Minibinder substitutions against an actinomycete carrier domain

A serine in an Asp-Ser-Leu motif, where carrier domains typically receive their phosphopantetheine arm, marked the site on this target, a carrier domain-containing protein from Actinomycetes. The sequence used may be only one domain of that protein. Every structure and binding outcome described here was predicted by computation, and none was measured.

Target sequence: MTEASWPERFEAVLRSLIPLLPADEPLAPDLKLQQAGLDSLATVNLLIELEDTFDITFPDEMLKASTVSTPAALWATLDGLIALSGDRSGRG

Starting binder, 85 residues: SNEEDELLEYLMKVVEYTERFIKNIFKEIEELMKKLEEEEEEDEEEEELKEFLEFLIREAENFFILFQVALILIVEVLEERRKNQ

Computed backbone of the complex, before any changes:
């Protein structure tokens, strides 16, 4: 079974922005996304789609190369933002 | 039309995010240049920093091109809307 620590909907969005990655190839947590074909437009679209999918907003300091370097790095940032969003909703 | 409004909203988001990426890449370039100026020895770490700098410059160029294309498309959509109204 999958060893990924992220939800299927995260993987679906990410795969949709890396068309050169074969569908039968596992999405490795340490895959270098730029080397796999994540170009500038795909990067912007990825972040926009993740914000919509998970109902979060990436802060300015997260819009950088390291955030989108690997699936694990991106999920770690997103997971943290989701947790913060839930805390603020609970107080609001 | 509703489709034109959705396209404009999307393009404006592309412009916004592209600008924010460019800003952060420029900050990384500036910081890296300062680090290279302080490096007095030519070693493997310096060569890795120069390679990373070249990568960042290429990424900045790619995002600038995207920014320009997105702006051109916005202008074209607005011109089309004005002519059809």
């Amino acid at each position: 079974m999958t060893e990924a620590s992220w939800p299927e909907r995260f993987e679906a969005v990410l795969r949709s922005l890396i068309p050169l990655l074969p569908a039968d190839e596992p999405l490795a947590p340490d895959l270098k996304l730029q080397q796999a074909g994540l170009d500038s437009l795909a990067t912007v679209n990825l972040l926009i789609e993740l914000e919509d999918t998970f109902d979060i907003t990436f802060p300015d300091e997260m819009l950088k190369a390291s955030t989108v370097s690997t699936p694990a790095a991106l999920w770690a940032t997103l997971d943290g933002l989701i947790a913060l969003s839930g805390d603020r909703s609970g107080r609001g | 039309s509703n489709e034109e409004d959705e396209l404009l909203e999307y393009l404006m988001k592309v412009v916004e995010y592209t600008e924010r990426f460019i800003k952060n890449i420029f900050k990384e370039i500036e910081e890296l240049m300062k680090k290279l100026e302080e490096e007095e020895e030519e070693d493997e770490e310096e060569e890795e920093l120069k390679e990373f700098l070249e990568f960042l410059i290429r990424e900045a160029e790619n995002f600038f091109i995207l920014f320009q294309v997105a702006l051109i498309l916005i202008v074209e959509v607005l011109e089309e809307r004005r002519k059809n109204q």

The binder met the target with two helices. In the first, Tyr10, Lys13, Val14 and Tyr17 lay along the target helix bearing Val44, Asn45, Leu47, Ile48 and Glu51, while Arg20, Phe21 and Asn24 reached the target's Asp60 and the loop at Leu63 and Lys64. In the second, Phe63 and Leu66 sat against the motif serine, target Ser40, and its neighbors. All substitutions were in the binder, and each variant was built on and compared with the baseline, the best design up to that point.

F55Y added a hydroxyl to Phe55, a second-helix residue with no consistent target contact. Predicted binding was essentially unchanged, and the starting design remained the baseline. The tyrosine hydrogen-bonded to target Gln34 and rested against Gln34 and Ala65. These contacts probably earned little because they lay at the rim of the interface, where water competes for hydrogen bonds.

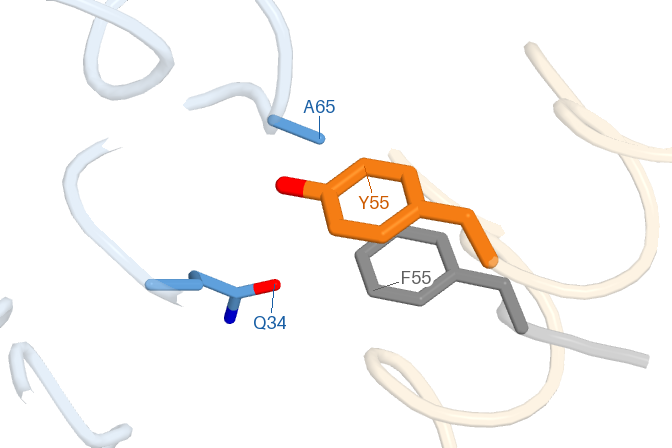
F55Y beside target Gln34 and Ala65, with the old side chain in gray, the new one in orange and target residues in blue. These views use one predicted model apiece and draw its polar contacts as dashes; only those that persist from model to model count as bonds in the text.

V14A shortened Val14, which sat in the first helix against target Val44. The variant was far less likely to bind, by the model, and was dropped. Alanine only grazed Val44. Valine's branched side chain presumably filled a hydrophobic space between the helices that a lone methyl group could not.

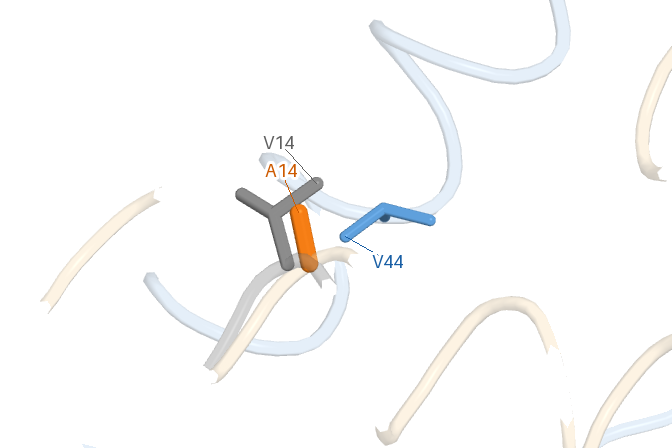
V14A and target Val44.

F21M replaced the first-helix ring that touched target Thr43, Leu47, Leu63 and Lys64. This was predicted to boost binding, and the variant became the baseline. Methionine kept Leu63 and Lys64 but gave up Thr43 and Leu47, so added contact did not explain the gain. A flexible hydrophobic chain may have fitted beside the loop with less strain than a rigid ring.

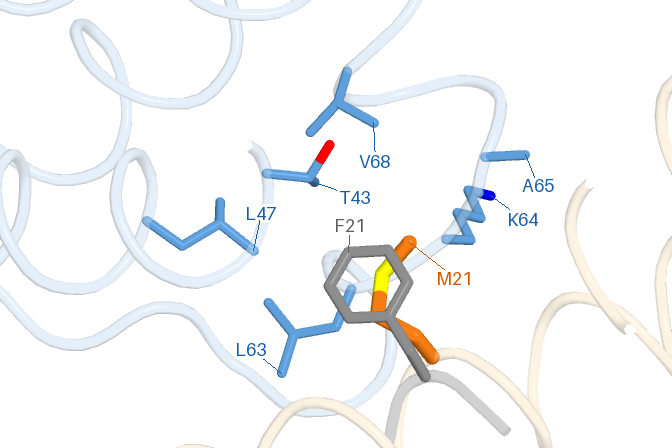
F21M among target Thr43, Leu47, Leu63, Lys64, Ala65 and Val68.

Y17V/E28V changed both ends of a stretch of the first helix. Tyr17 had lain across target Val44, Leu47, Ile48, Glu51 and Leu63, with a hydrogen bond to Glu51. Glu28 had touched target Lys64 and Ala65 and hydrogen-bonded to Ser66 and the backbone of Ala65 and Ser66. Predicted binding was greatly reduced, and the pair was rejected. Val17 reached only Val44, and Val28 held no lasting contact. Binder Asn24 and Phe55 also lost their packing against Lys64 and Gln34, respectively, although Met21 gained Leu47 and Phe63 gained Val44. Valine cannot replace glutamate's side-chain hydrogen bonds, a plausible cost, but this variant could not separate the two substitutions.

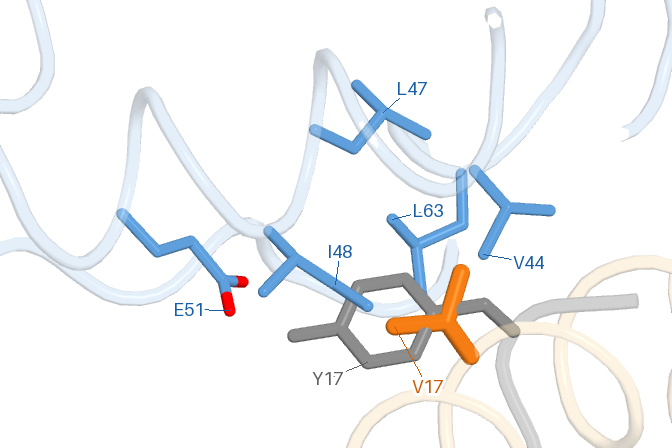
Y17V with target Val44, Leu47, Ile48, Glu51 and Leu63.

Y17R/L66F exchanged the same broadly contacting tyrosine for arginine and enlarged Leu66, which lay in the second helix against target Ser40 and Leu41. The combination was computed to be highly unfavorable and was not kept. Arg17 formed a salt bridge with Glu51 and touched Ile48, while Phe66 left Ser40 and met Leu41 and Val44. A charge beside a hydrophobic patch or a bulky ring near the motif could have been responsible. Either way, the salt bridge did not rescue the pair.

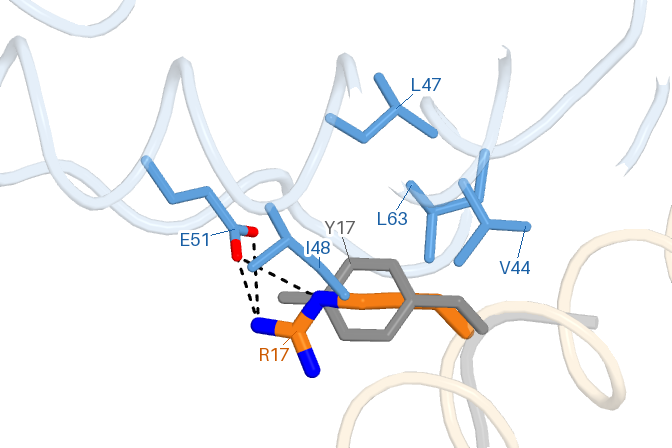
Y17R with target Val44, Leu47, Ile48, Glu51 and Leu63.

L56F put a ring in place of Leu56, a second-helix residue that just brushed target Ala65. It was predicted to diminish binding, so the baseline stood. Phenylalanine came no more firmly against Ala65, while binder Glu28 lost its packing against Lys64 and Ala65 and its hydrogen bond to the Ala65 backbone. The added bulk seemed to act indirectly, by displacing a neighbor from the target.

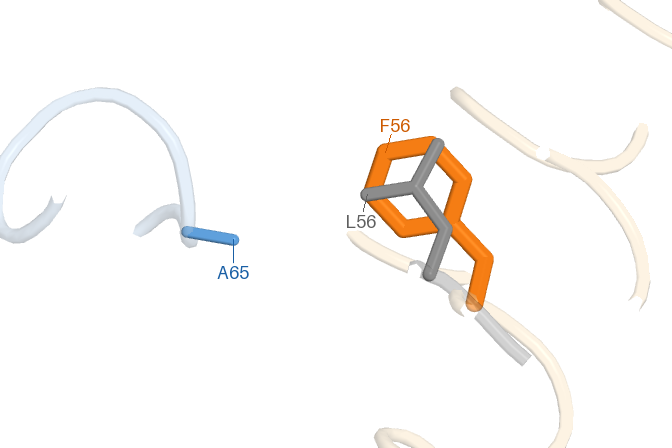
L56F near target Ala65.

F55Y was tried again on the Met21 baseline, in which Phe55 rested against target Gln34. By the model, the variant was about as likely to bind as before, and it was not adopted. Tyrosine preserved the contact and added a hydrogen bond to Gln34, which again appeared to be worth little.

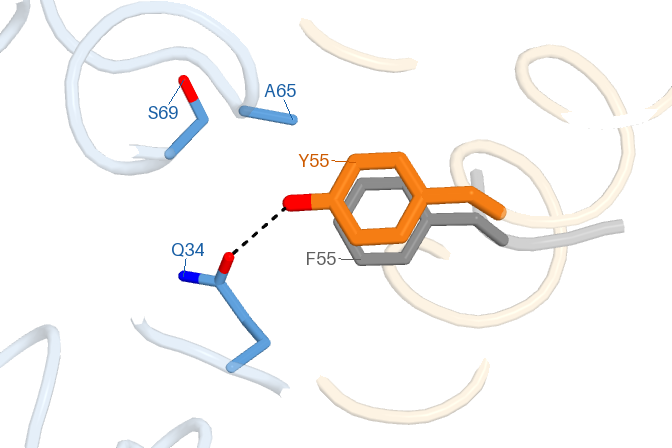
F55Y with target Gln34, Ala65 and Ser69.

R20S/E59M removed a charge from each helix. Arg20 had formed a salt bridge with target Asp60 and lain against Asp60 and Leu63, whereas Glu59 had scarcely reached target Gln34. Predicted binding was improved, and both substitutions joined F21M in the baseline. Ser20 hydrogen-bonded to Asp60 and still touched Leu63, and Met59 settled against Gln34 and Ala65. Methionine may have supplied useful nonpolar surface where glutamate did little, and serine may have served Asp60 without immobilizing a long side chain. Neither substitution was tested alone.

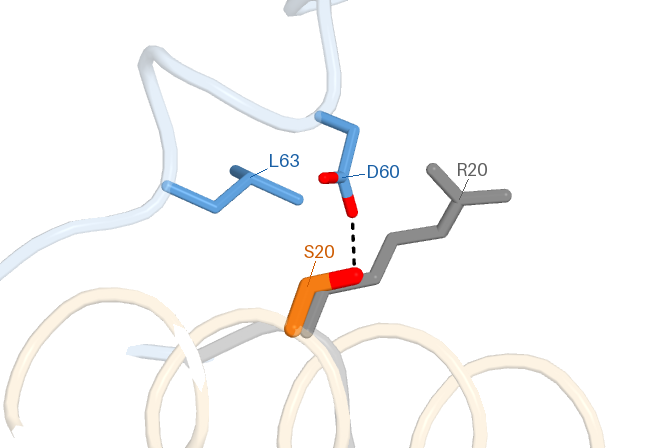
R20S beside target Asp60 and Leu63.

Y10L/M59Y took a tyrosine from the first helix and gave one to the second. Tyr10 had hydrogen-bonded to target Asn45 and touched Asn45 and Ile48, and Met59 had lain against Gln34 and Ala65. The model made this variant less likely to bind, and it was set aside. Leu10 retained only a glancing contact with Ile48. Tyr59 kept methionine's partners and added hydrogen bonds to Gln34 and Thr43, and binder Lys13 gained a salt bridge with Glu51. Losing Asn45 may have outweighed those additions, or the ring may have fitted poorly at position 59.

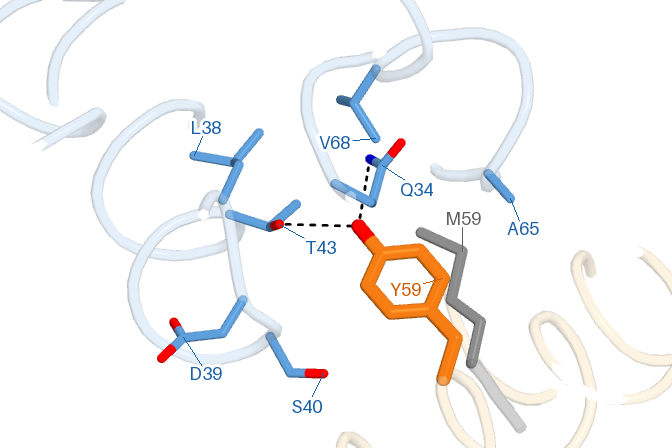
M59Y among target Gln34, Leu38, Asp39, Ser40, Thr43, Ala65 and Val68.

T18Y/S20Y enlarged two small first-helix residues. Thr18 had been in marginal contact with target Val44, and Ser20 had hydrogen-bonded to Asp60 and touched Leu63. Together they were predicted to diminish binding sharply, and neither was retained. Tyr18 pressed against Leu41 and Val44, Tyr20 lay against Asp60 and Leu63 without the hydrogen bond, and binder Lys13 again paired with Glu51. The new contacts did not account for so large a loss, though one or both rings may have crowded the interface.

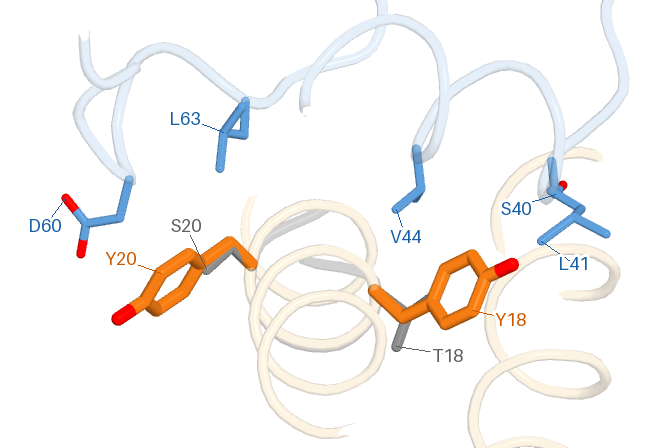
T18Y/S20Y with target Ser40, Leu41, Val44, Asp60 and Leu63.

S20L changed only the serine that hydrogen-bonded to target Asp60 and touched Leu63. The substitution was computed to be roughly neutral, and serine stayed. Leucine rested against both target residues without the hydrogen bond. Elsewhere in the binder, Lys23 lost its salt bridge with Asp60, Glu16 came close to that like-charged residue, and Lys13 gained the bridge to Glu51. Gains and losses may have canceled, and the serine hydrogen bond did not appear essential.

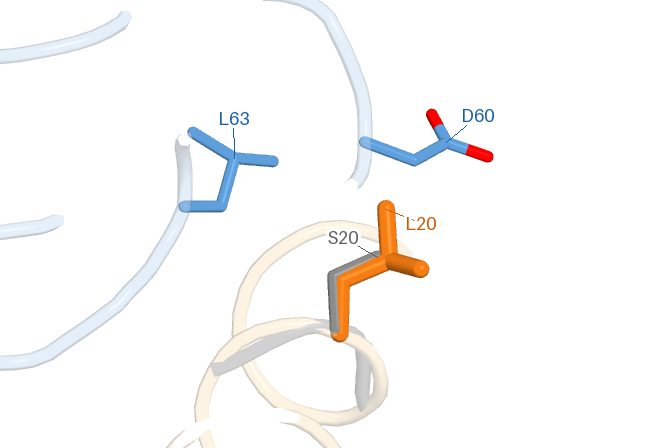
S20L beside target Asp60 and Leu63.

M21E placed a carboxylate where Met21 lay against target Leu63 and Lys64. It was computed to be strongly unfavorable and was discarded. The model could not place the binder with confidence, so no new contacts could be assigned. Despite the nearby lysine, this largely hydrophobic spot probably could not repay the cost of stripping water from a charge.

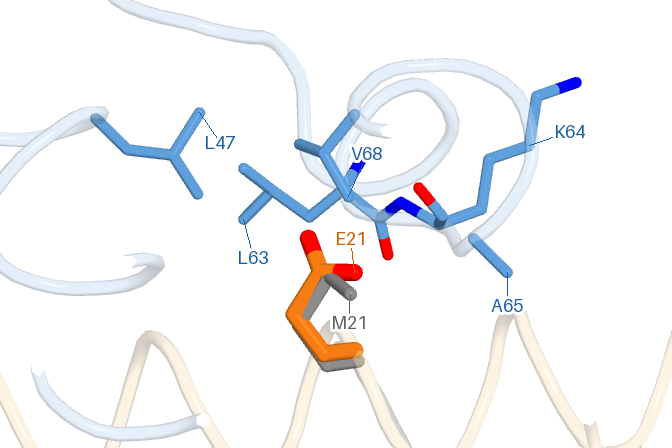
M21E, laid onto the baseline pose, among target Leu47, Leu63, Lys64, Ala65 and Val68.

N24K replaced Asn24, which hydrogen-bonded to the target backbone at Asp60 and Leu63 and touched Leu63 and Lys64. Predicted binding was severely reduced, leaving the baseline in place. No reliable pose emerged. Asparagine's short amide can both donate and accept hydrogen bonds, which suits exposed backbone. Lysine, longer and only a donor, was unlikely to reproduce that fit, and it would have brought positive charge near target Lys64.

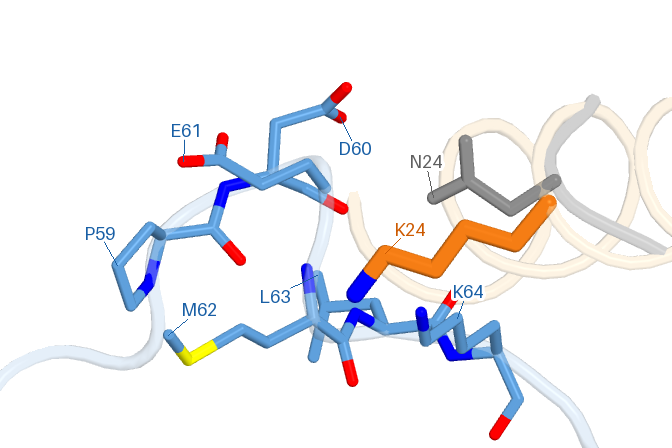
N24K, laid onto the baseline pose, with target Pro59, Asp60, Glu61, Met62, Leu63 and Lys64.

V14G/F63Y removed the side chain of Val14, by then only lightly touching target Val44, and added a hydroxyl to Phe63, which sat against target Ser40 and Thr43. This variant was much less likely to bind, by the model, and was not carried forward. Its placement on the target was uncertain. Glycine removes packing and destabilizes helices, so the earlier V14A result made it a likely contributor, but the effect of Tyr63 remained unknown.

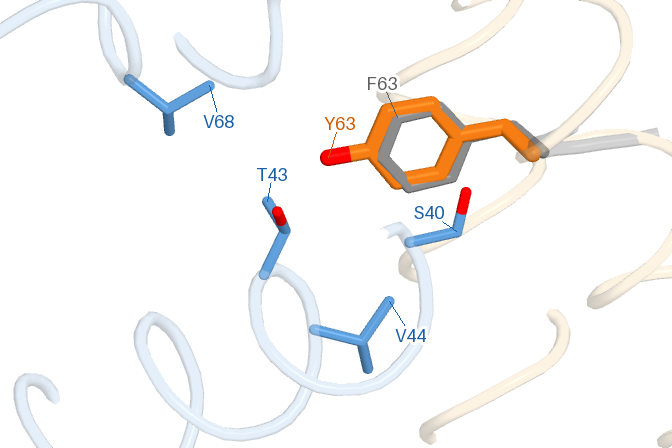
F63Y, laid onto the baseline pose, with target Ser40, Thr43, Val44 and Val68.

Y17V, this time alone, removed the ring that spanned target Val44, Leu47, Ile48, Glu51 and Leu63 and hydrogen-bonded to Glu51. Predicted binding was about the same, and the baseline kept its tyrosine. Valine touched only Val44, and binder Tyr10 lost its packing against Asn45, while Lys13 picked up the Glu51 salt bridge, perhaps in compensation. Tyr17 therefore seemed less necessary than its broad footprint implied. This pointed to E28V in the earlier Y17V/E28V loss, although the baseline had changed in between.

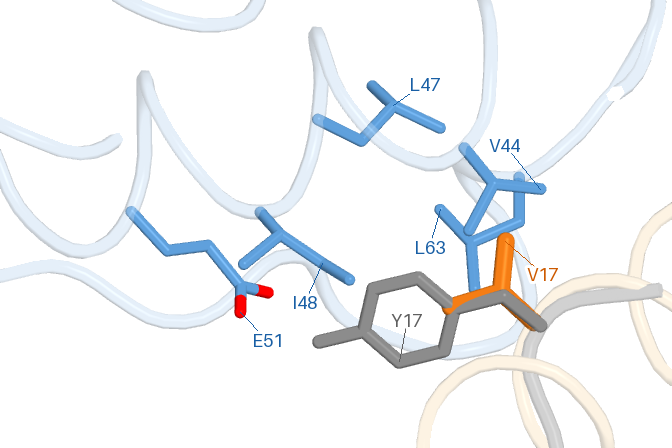
Y17V as a single substitution, with target Val44, Leu47, Ile48, Glu51 and Leu63.

F55S cut back the ring that rested against target Gln34. This left predicted binding practically unchanged, and the baseline was retained. Serine made no persistent target contact. Along with the F55Y results, that suggested position 55 contributed little.

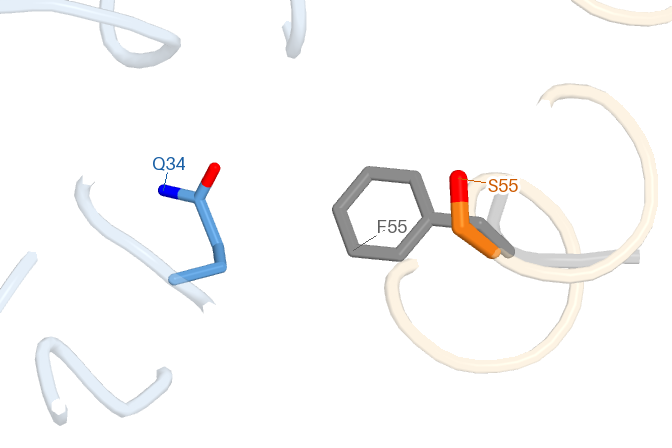
F55S and target Gln34.

The best design overall was R20S/F21M/E59M. By the model it was far more likely to bind than the starting design, and its interface was predicted with confidence.

Final binder: SNEEDELLEYLMKVVEYTESMIKNIFKEIEELMKKLEEEEEEDEEEEELKEFLEFLIRMAENFFILFQVALILIVEVLEERRKNQ

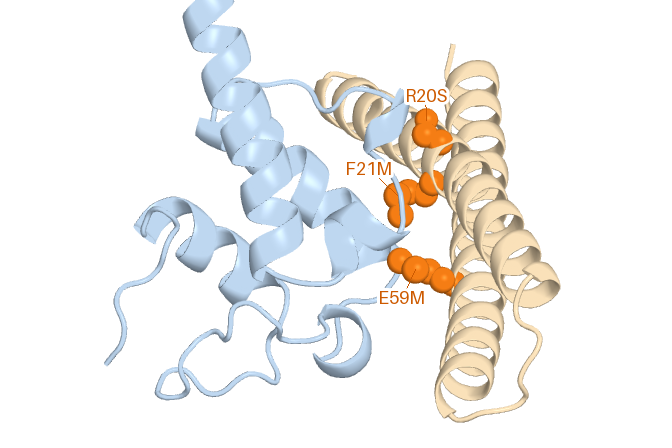
The final complex, with the target in pale blue, the binder in pale orange and the side chains that differ from the start as orange spheres.

Taken together, the predictions favored a binder that fitted closely along the target's Leu63 to Ser66 stretch and beside Val44. The clearest preferences were a flexible hydrophobic methionine at binder position 21, asparagine at 24 to meet the target backbone, and valine rather than a smaller residue at 14. Less direct evidence supported Glu28 against Ala65 and Ser66, Tyr10 against Asn45, and Ser20 combined with Met59. Phe63 and Leu66 covered the surface around target Ser40 but were never varied alone. Position 55 tolerated tyrosine or serine, 20 tolerated leucine, and 17 tolerated valine in the final background. The predictions argued against glutamate at 21, lysine at 24, a ring at 56, paired tyrosines at 18 and 20, and arginine at 17 with phenylalanine at 66. Extra contacts alone were a poor guide to predicted binding, especially when they came with added bulk.